# Editing an antibody Fv against a VRR-NUC domain-containing protein

The target, a VRR-NUC domain-containing protein from Lactobacillales: MESEHSVQSNIMMELSKSGCTVFRSNAGKVRTYDGRNIVLFPKGTPDLLGFRHADGKMFFVEVKNDIGRLRPDQIRFAKFIRQFPVLYGVARSVDDALEIIEGK

The starting Fv: VH: EVQLVQSGAEVKKPGSSVKVSCKASGGTKYLGRISWVRQAPGQGLEWMGVITSSSGTTNYAQKFQGRVTITADESTSTAYMELSSLRSEDTAVYYCARRSADSMGYSSWGQGTLVTVSS VL: NFMLTQPHSVSESPGKTVTISCTRSSGSIGSYYVQWYQQRPGSAPTTVIYEDDKRPSGVPDRFSGSIDSSSNSASLTISGLKTEDEADYYCQSSDSSQYVWVFGGGTKLTVL

In silico complex, binder last:
């Protein structure tokens, strides 16, 4: 079975080849070396985000394995983000991710 | 939005093989994930397997392991299902089905291909 | 492996409400998404519910889906029944291996 991490890595590679700049998000909090807490992206933020070079259109791609369900925080993010003119989708393969970035 | 058009009906003898095609058009240029589902006369739907076209990765129902081969050709936007060692019990309508990104349900179904296995 | 069990047939009068059950034999029904398909005689199936309770565009809101963890089942509910709803209905889900999708045995809905 291909892990979510492996699917994510393949998606990042292929999106980069397809005229996109893509970043991996980190959500939650981390503790710095000097003991401070840094708040990262909110829980529910999709695994991948970036922009399409042709028009600068931002995208968010939530990565799941073939059967994975969205968590409640991911569902809330999806409902929120779909109000705006950005690309959003759930990708379970490279094909899914490429289809998402074709959007309007 | 994506339309799936399957190859025509076939009549086959027991022991032979059949290869059914499924051509995608409209919507996106990516073939994506194509599943094959069959239905014997008067019976329910039976899932056979799936291909993820970008990687060529396949998964087959245990019942069909060793007899089914699913392939995809992105350059022609066509998926294929080949079933070998045909028996009369393989007489069925064979459907291809595609799910879009952002969905666990099939958004498109082919029209079906009747395969009749008779001596 | 798991099975999805549906009643063989259900019937109800136009204007009434019918519920078709789909019981999972092993594993939790709530761990994997459930889809529902409608198949009219002589036609390919179409999706009426996906991801437990979502409707594709064009499917009327009198079709709804739900999950009941206590009975380990999913349900398709059709209110305001119309004669055009007469069809076979199939539930579908997946297993923990993610390699296999499973259909229920199907339910023939008769609208009398």
């Amino acid at each position: 079975m291909e892990s979510e991490h492996s699917v994510q890595s393949n998606i990042m590679m292929e999106l980069s080849k397809s005229g996109c700049t893509v970043f991996r998000s980190n959500a939650g909090k981390v503790r710095t070396y000097d003991g401070r807490n840094i708040v990262l992206f909110p829980k529910g933020t999709p695994d991948l985000l970036g922009f399409r070079h042709a028009d600068g259109k931002m995208f968010f791609v939530e990565v799941k394995n073939d059967i994975g369900r969205l968590r409640p925080d991911q569902i809330r993010f999806a409902k929120f983000i779909r109000q705006f003119p950005v690309l959003y989708g759930v990708a379970r393969s490279v094909d899914d991710a490429l289809e998402i970035i074709e959007g309007k | 939005e994506v339309q799936l058009v399957q190859s025509g009906a076939e009549v086959k003898k027991p022991g032979s093989s059949v290869k059914v095609s499924c051509k995608a058009s409209g919507g996106t240029k990516y073939l994506g994930r194509i599943s094959w589902v069959r239905q014997a006369p008067g019976q329910g739907l039976e899932w056979m397997g799936v291909i993820t076209s970008s990687s060529g990765t396949t998964n087959y129902a245990q019942k069909f392991q060793g007899r089914v081969t699913i392939t995809a050709d992105e350059s022609t936007s066509t998926a294929y299902m080949e079933l070998s060692s045909l028996r009369s019990e393989d007489t069925a309508v064979y459907y291809c089905a595609r799910r879009s990104a952002d969905s666990m349900g099939y958004s498109s179904w082919g029209q079906g291909t009747l395969v009749t296995v008779s001596s | 492996n798991f099975m999805l069990t549906q009643p063989h047939s259900v019937s109800e009068s136009p204007g009434k409400t019918v519920t078709i059950s789909c019981t999972r034999s092993s594993g939790s029904i709530g761990s994997y998404y459930v889809q529902w398909y409608q198949q009219r005689p002589g036609s390919a199936p179409t999706t009426v519910i996906y991801e437990d309770d979502k409707r594709p565009s064009g499917v009327p809101d009198r079709f709804s889906g739900s999950i009941d963890s206590s009975s380990n089942s999913a349900s398709l509910t059709i209110s305001g029944l119309k004669t055009e709803d007469e069809a076979d209905y199939y539930c579908q889900s997946s297993d923990s291996s993610q390699y296999v999708w499973v259909f229920g045995g199907g339910t023939k809905l008769t609208v009398l």

All structures and changes in binding described here were computed, and none was checked by experiment. Antibody residues are marked VH or VL and numbered sequentially along each chain; unmarked residues are the target's.

The site combined an acidic helix bearing Asp95, Asp96, Glu99 and Glu102, a strand around Val90, and a loop from Asp66 to Leu70. Initially, VH covered the helix and strand and reached Asp66, Arg82 and Arg92, while VL lay against the loop and Met1. Each step edited the template, meaning the best design so far.

## Step 1: VL p.Gly30Gln/p.Ser31Gln

In CDR-L1, glutamines replaced VL Gly30, whose backbone hydrogen-bonded to Arg69, and VL Ser31, which grazed it. Predicted binding was weaker, and the template stayed. The complex could not be modelled reliably. Glycine allows unusual backbone angles, which this loop may have needed.

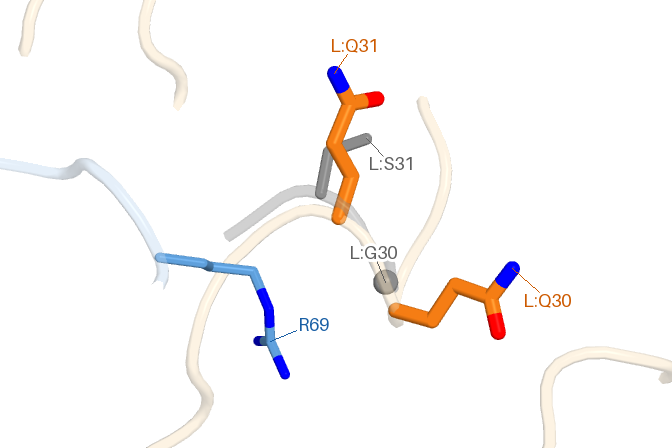
VL p.Gly30Gln/p.Ser31Gln beside Arg69, with old side chains gray, new ones orange and target residues blue. The close-ups each come from a single predicted structure, whose polar contacts are dashed; the discussion ignores those that don't recur across predictions.

## Step 2: VH p.Tyr30Arg/p.Ser100Lys

VH Tyr30 in CDR-H1 had rested against Leu98 and Glu102, while VH Ser100 in CDR-H3 brushed Glu99. The pair was expected to enhance affinity and entered the template.

VH Arg30 lay against Asp95 and Leu98 and formed a salt bridge with Glu102, which lost its hydrogen bond to VH Thr28. VH Lys100 still only brushed Glu99, but the VH Ala101 backbone gained a hydrogen bond there. Positive charge plausibly suited the acidic helix, though neither edit was isolated.

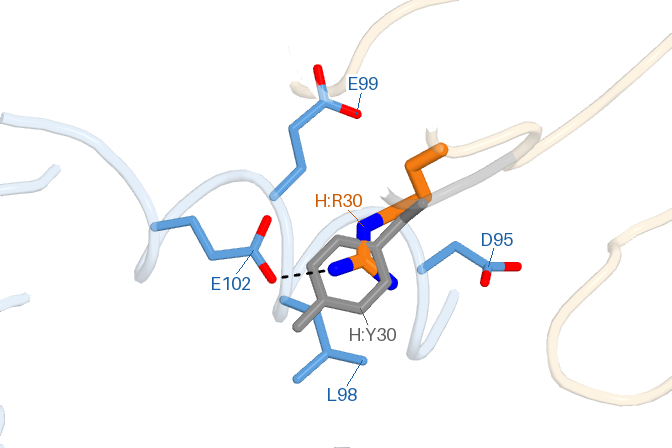
VH p.Tyr30Arg with Asp95, Leu98, Glu99 and Glu102.

## Step 3: VH p.Arg30His

Histidine replaced VH Arg30, the salt-bridge partner of Glu102. The edit was predicted to be harmless but brought no gain, so arginine stayed. Histidine touched Leu98 and hydrogen-bonded to Glu102, suggesting that a polar contact could substitute for the charge pair.

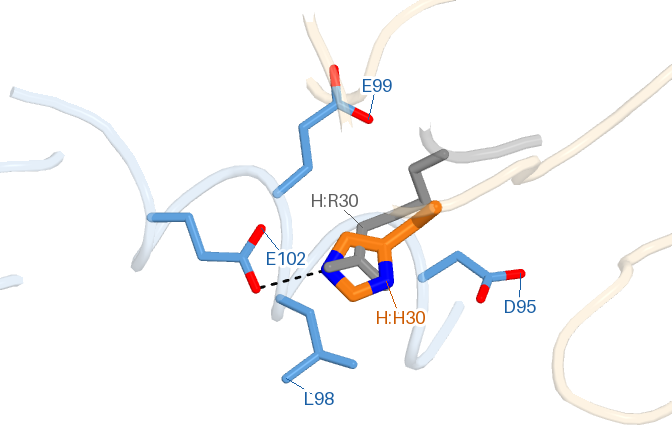
VH p.Arg30His with Asp95, Leu98, Glu99 and Glu102.

## Step 4: VH p.Arg30Phe/p.Met104Leu/p.Gly105Ala and VL p.Gly30Asp

VH Arg30 had paired with Glu102, VH Met104 in CDR-H3 had leaned on Arg92, and VL Gly30 had bonded to Arg69. VH Gly105 had no lasting contact. The variant was far inferior by the score and was dropped.

VH Phe30 offered only packing, while VH Leu104 and VL Asp30 preserved the earlier contacts. Salt bridges appeared elsewhere, but VH Asp102 lost its hold on Gly89 and Val90, which may have outweighed them.

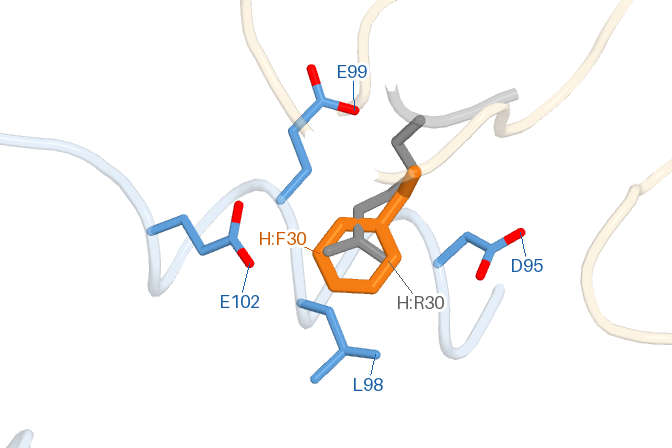
VH p.Arg30Phe with Asp95, Leu98, Glu99 and Glu102.

## Step 5: VH p.Arg30Ile/p.Asp102Pro

This step changed VH Arg30, against the helix, and VH Asp102 in CDR-H3, which paired with Arg82 and bonded to the Val90 backbone. Predicted binding was much weaker, and the template stood. No dependable model emerged. Proline lacks an amide hydrogen and might have disrupted the backbone pairing, but isoleucine also removed a polar partner for Glu102.

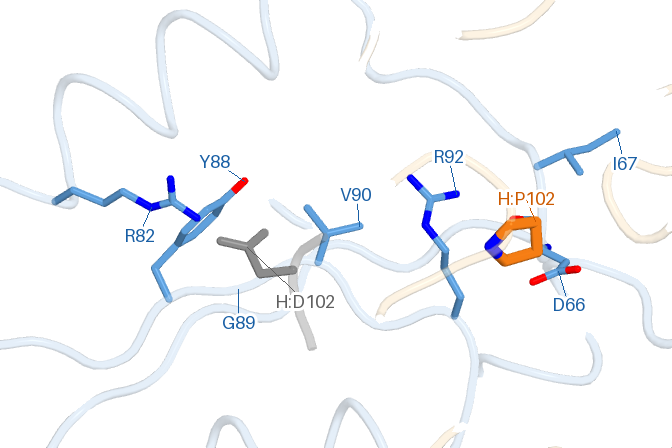
VH p.Asp102Pro, overlaid on the template's pose, near Arg82, Gly89 and Val90.

## Step 6: VH p.Gly32Arg and VL p.Gly30Glu/p.Asp95Met/p.Tyr99Leu

VH Gly32 had skimmed the target's Asp95, and VL Gly30 had bonded to Arg69. In CDR-L3, VL Asp95 had grazed Ile67, while VL Tyr99 covered Met1, Asp66 and Ile67. The set was predicted to be very harmful and was discarded. With the Fv's placement uncertain, contacts could not explain why.

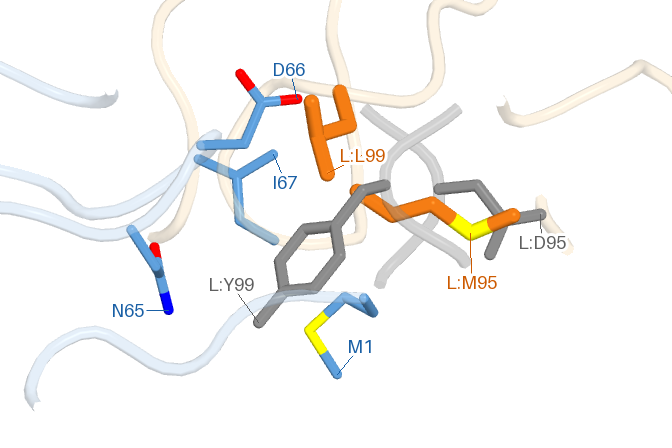
VL p.Asp95Met/p.Tyr99Leu, overlaid on the template's pose, near Met1, Asp66 and Ile67.

## Step 7: VH p.Lys100Tyr

Tyrosine replaced VH Lys100, which had just reached Glu99. This was expected to reduce affinity, so lysine remained. Tyrosine found no stable partner, and the backbone bonds from VH Ala101 to Glu99 and from VH Asp102 to Val90 disappeared. A residue with little direct contact may thus have helped position its neighbours.

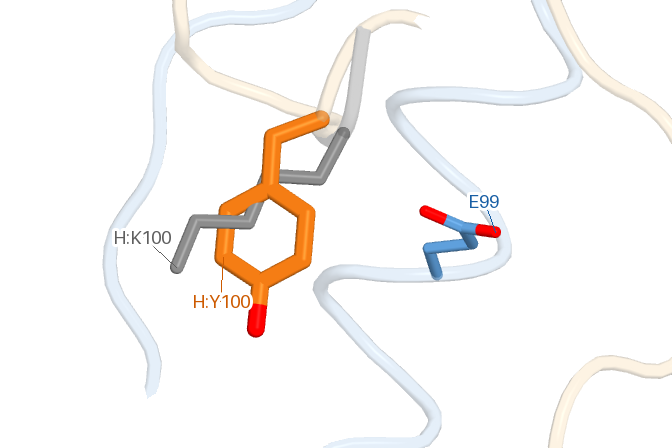
VH p.Lys100Tyr beside Glu99.

## Step 8: VH p.Arg30Lys/p.Arg33Leu/p.Ser54Arg and VL p.Ser31Phe

VH Arg30 and VH Arg33 had formed salt bridges with Glu102 and Asp66, respectively. VH Ser54 in CDR-H2 had touched Val94 and hydrogen-bonded to Asp95, and VL Ser31 had brushed Arg69. Far inferior by the score, the variant was set aside. It gave no trustworthy complex, so crowding where the small serines had been was only a possibility.

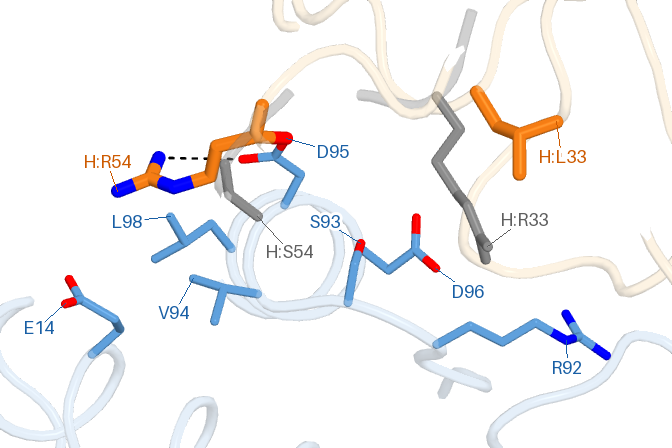
VH p.Arg33Leu/p.Ser54Arg near Arg92, Val94, Asp95 and Asp96.

## Step 9: VH p.Arg33Glu

This edit reversed the charge of VH Arg33, the CDR-H1 partner of Asp66. Predicted binding was stronger, and the variant became the template.

The glutamate itself made no persistent contact. VH Met104 now reached Ile67, VL Tyr32 left it, and VL Ser96 met Asp66. Removing positive charge near Arg92 may have helped, but the contacts gave no clear explanation.

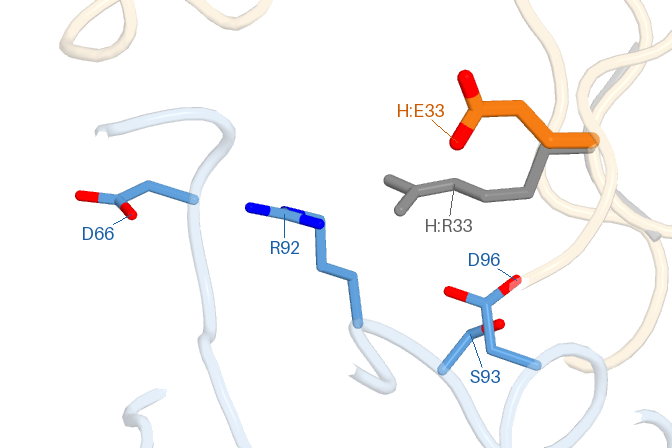
VH p.Arg33Glu with Asp66, Arg92, Ser93 and Asp96.

## Step 10: VH p.Arg30His/p.Gly32His/p.Ala101Glu and VL p.Asp52Gln

VH Arg30 had paired with Glu102, VH Gly32 had skimmed Asp95, and VH Ala101 had nestled among Asp96, Glu99 and Ile100. VL Asp52 in CDR-L2 had formed a salt bridge with Arg69. The combination was expected to reduce affinity greatly and was not kept.

No reliable arrangement was found. Histidine at VH position 30 had been tolerated earlier, so likelier causes included placing glutamate against an acidic surface and neutralizing the partner of Arg69.

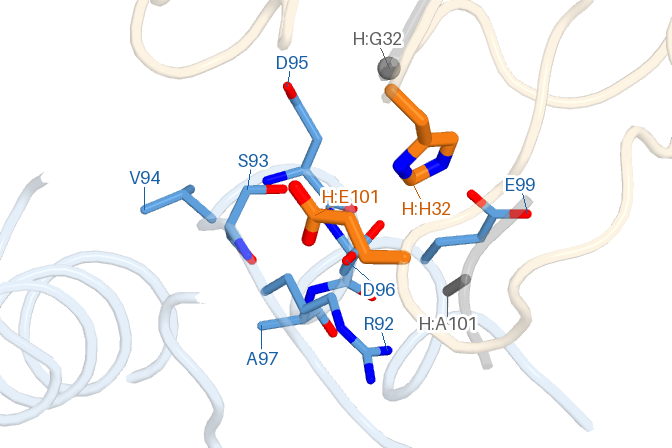
VH p.Gly32His/p.Ala101Glu, overlaid on the template's pose, near Asp95, Asp96 and Glu99.

## Step 11: VH p.Asp102Ser/p.Met104Leu

VH Asp102 had engaged Arg82, Gly89 and Val90, while VH Met104 lay against Ile67 and Arg92. Predicted binding was about the same, and the template was retained. Serine gave up the salt bridge but kept the hydrogen bonds to Val90, and leucine reproduced methionine's packing. Holding the strand therefore seemed more important than pairing with Arg82.

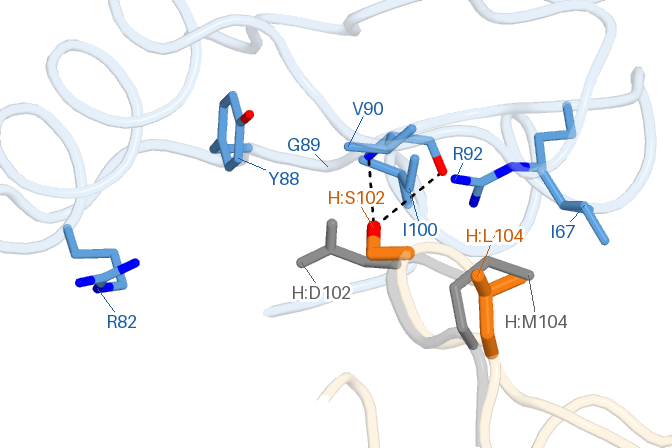
VH p.Asp102Ser/p.Met104Leu with Ile67, Arg82, Val90 and Arg92.

## Step 12: VH p.Glu33Arg and VL p.Tyr32Asn/p.Tyr99Gly/p.Trp101Arg

VH Glu33 had lacked a steady partner, and the VL Tyr32 backbone had bonded to Arg69. In CDR-L3, VL Tyr99 had covered Asp66 and Ile67, and VL Trp101 had touched Ile67. The variant was superior by the score, and all its edits were carried forward.

Both the restored VH Arg33 and VL Arg101 formed salt bridges with Asp66, whereas VL Asn32 and VL Gly99 only skirted the target. Charge pairing may have repaid the lost aromatic packing, though no single edit could be credited.

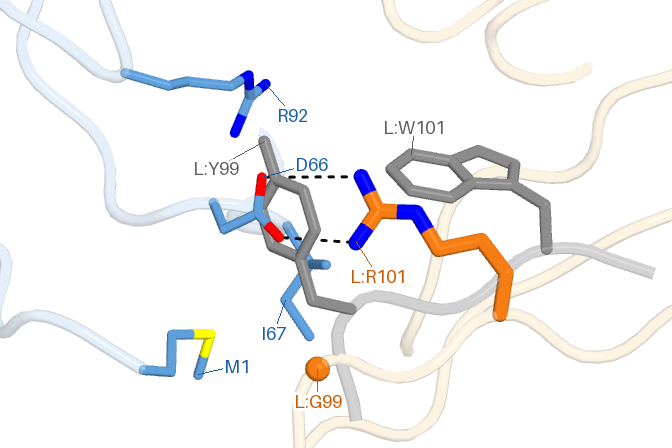
VL p.Tyr99Gly/p.Trp101Arg with Met1, Asp66, Ile67 and Arg92.

## Step 13: VH p.Ser53Ile and VL p.Ser94Asn

VH Ser53 in CDR-H2 had grazed Asp95, and VL Ser94 in CDR-L3 had rested on Ile67. The pair was predicted to be harmful and was dropped. Both replacements made similar contacts, but VL Gly30 lost its bond to Arg69, perhaps because the larger side chains shifted the fit.

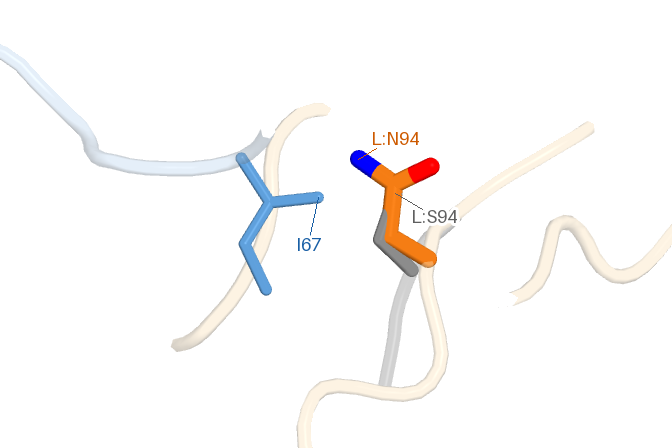
VL p.Ser94Asn beside Ile67.

## Step 14: VL p.Tyr33Leu

VL Tyr33 in CDR-L1 had lain against Arg69 and hydrogen-bonded to the Leu70 backbone. With leucine, predicted binding was much weaker, so tyrosine stayed. Packing on Arg69 survived, but the hydrogen bond vanished and VH Met104 parted from Ile67. The missing hydroxyl probably contributed.

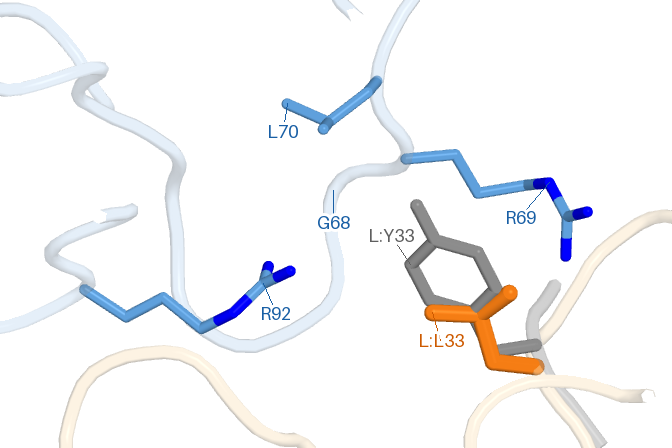
VL p.Tyr33Leu with Gly68, Arg69, Leu70 and Arg92.

## Step 15: VL p.Tyr33Trp

A larger aromatic replaced the same tyrosine at Arg69 and Leu70. The edit was expected to reduce affinity sharply and was rejected. Tryptophan also met Arg69 without bonding to Leu70, suggesting that a ring alone was insufficient. That bond had disappeared without a net penalty in step 11, however, so tyrosine's shape probably mattered too.

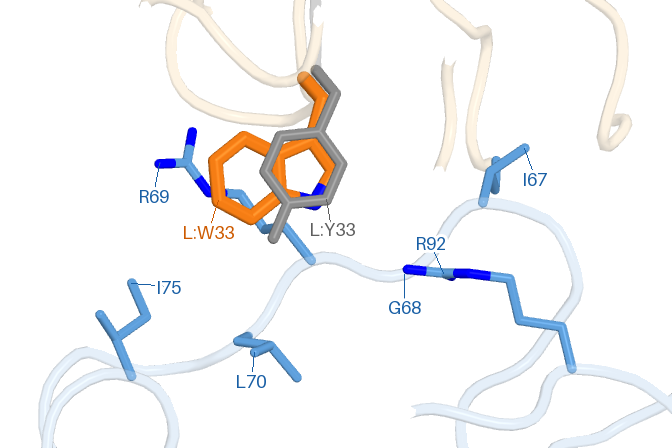
VL p.Tyr33Trp near Ile67, Arg69, Leu70 and Ile75.

## Step 16: VH p.Lys29Arg/p.Lys100Asn and VL p.Ser31Gly/p.Ser94Met

VH Lys29 had rested on Glu102 and VL Ser94 on Ile67, while VH Lys100 brushed Glu99 and VL Ser31 brushed Arg69. The set was inferior by the score, leaving the template in place.

VH Arg29 lost steady contact, while VL Met94 still touched Ile67. The backbone pairing of VH Asp102 with Val90 and the salt bridge from VL Arg101 to Asp66 both broke, which plausibly contributed.

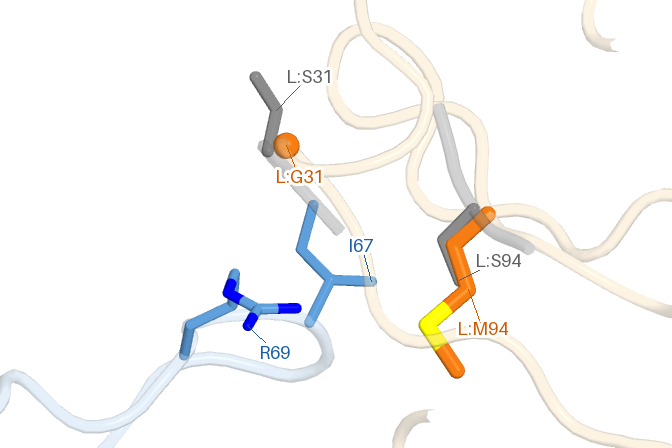
VL p.Ser31Gly/p.Ser94Met with Ile67 and Arg69.

## The resulting design

The best design came from step 12 and was far superior to the start by the score, with a confidently modelled interface. It carried VH p.Tyr30Arg/p.Ser100Lys and VL p.Tyr32Asn/p.Tyr99Gly/p.Trp101Arg, VH position 33 having returned to arginine.

Its sequence: VH: EVQLVQSGAEVKKPGSSVKVSCKASGGTKRLGRISWVRQAPGQGLEWMGVITSSSGTTNYAQKFQGRVTITADESTSTAYMELSSLRSEDTAVYYCARRKADSMGYSSWGQGTLVTVSS VL: NFMLTQPHSVSESPGKTVTISCTRSSGSIGSNYVQWYQQRPGSAPTTVIYEDDKRPSGVPDRFSGSIDSSSNSASLTISGLKTEDEADYYCQSSDSSQGVRVFGGGTKLTVL

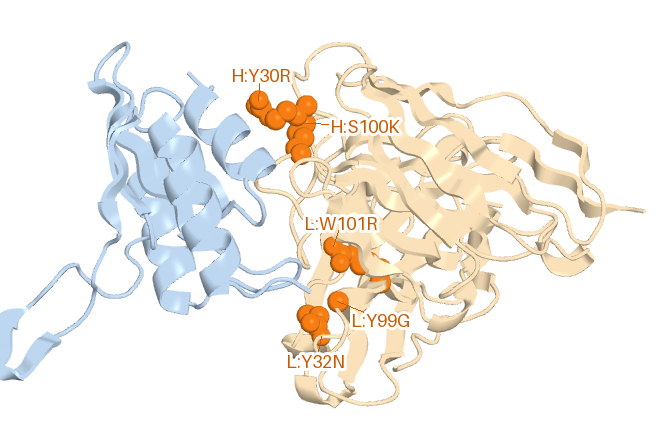
The final complex, with the target pale blue, the Fv pale orange and side chains differing from the start as orange spheres.

## What the target wanted from a binder

Along the acidic helix, the predictions favored arginine or histidine at VH position 30 to engage Glu102, and lysine over tyrosine at VH position 100. Small VH Ser54 and VH Ala101 supplied hydrogen bonds there, although neither was edited alone. At the strand, they favored keeping the bonds to Val90 through aspartate or serine at VH position 102, with methionine or leucine at VH position 104 against Ile67 and Arg92.

At the loop, the clearest preference was for VL Tyr33. The best design also placed acidic VL Asp52 and the VL Gly30 backbone at Arg69, small VL Ser94 at Ile67, and basic VL Arg101 at Asp66. VH Arg33 paired with Asp66 too, but its earlier replacement was predicted to be helpful, so a salt bridge alone did not prove a residue's worth.

The predictions argued against replacing VL Tyr33 or loosening CDR-H3 from Val90. Less certainly, because the edits came in groups, they disfavored proline at VH position 102, acid facing the helix, and bulkier residues at the small interface positions.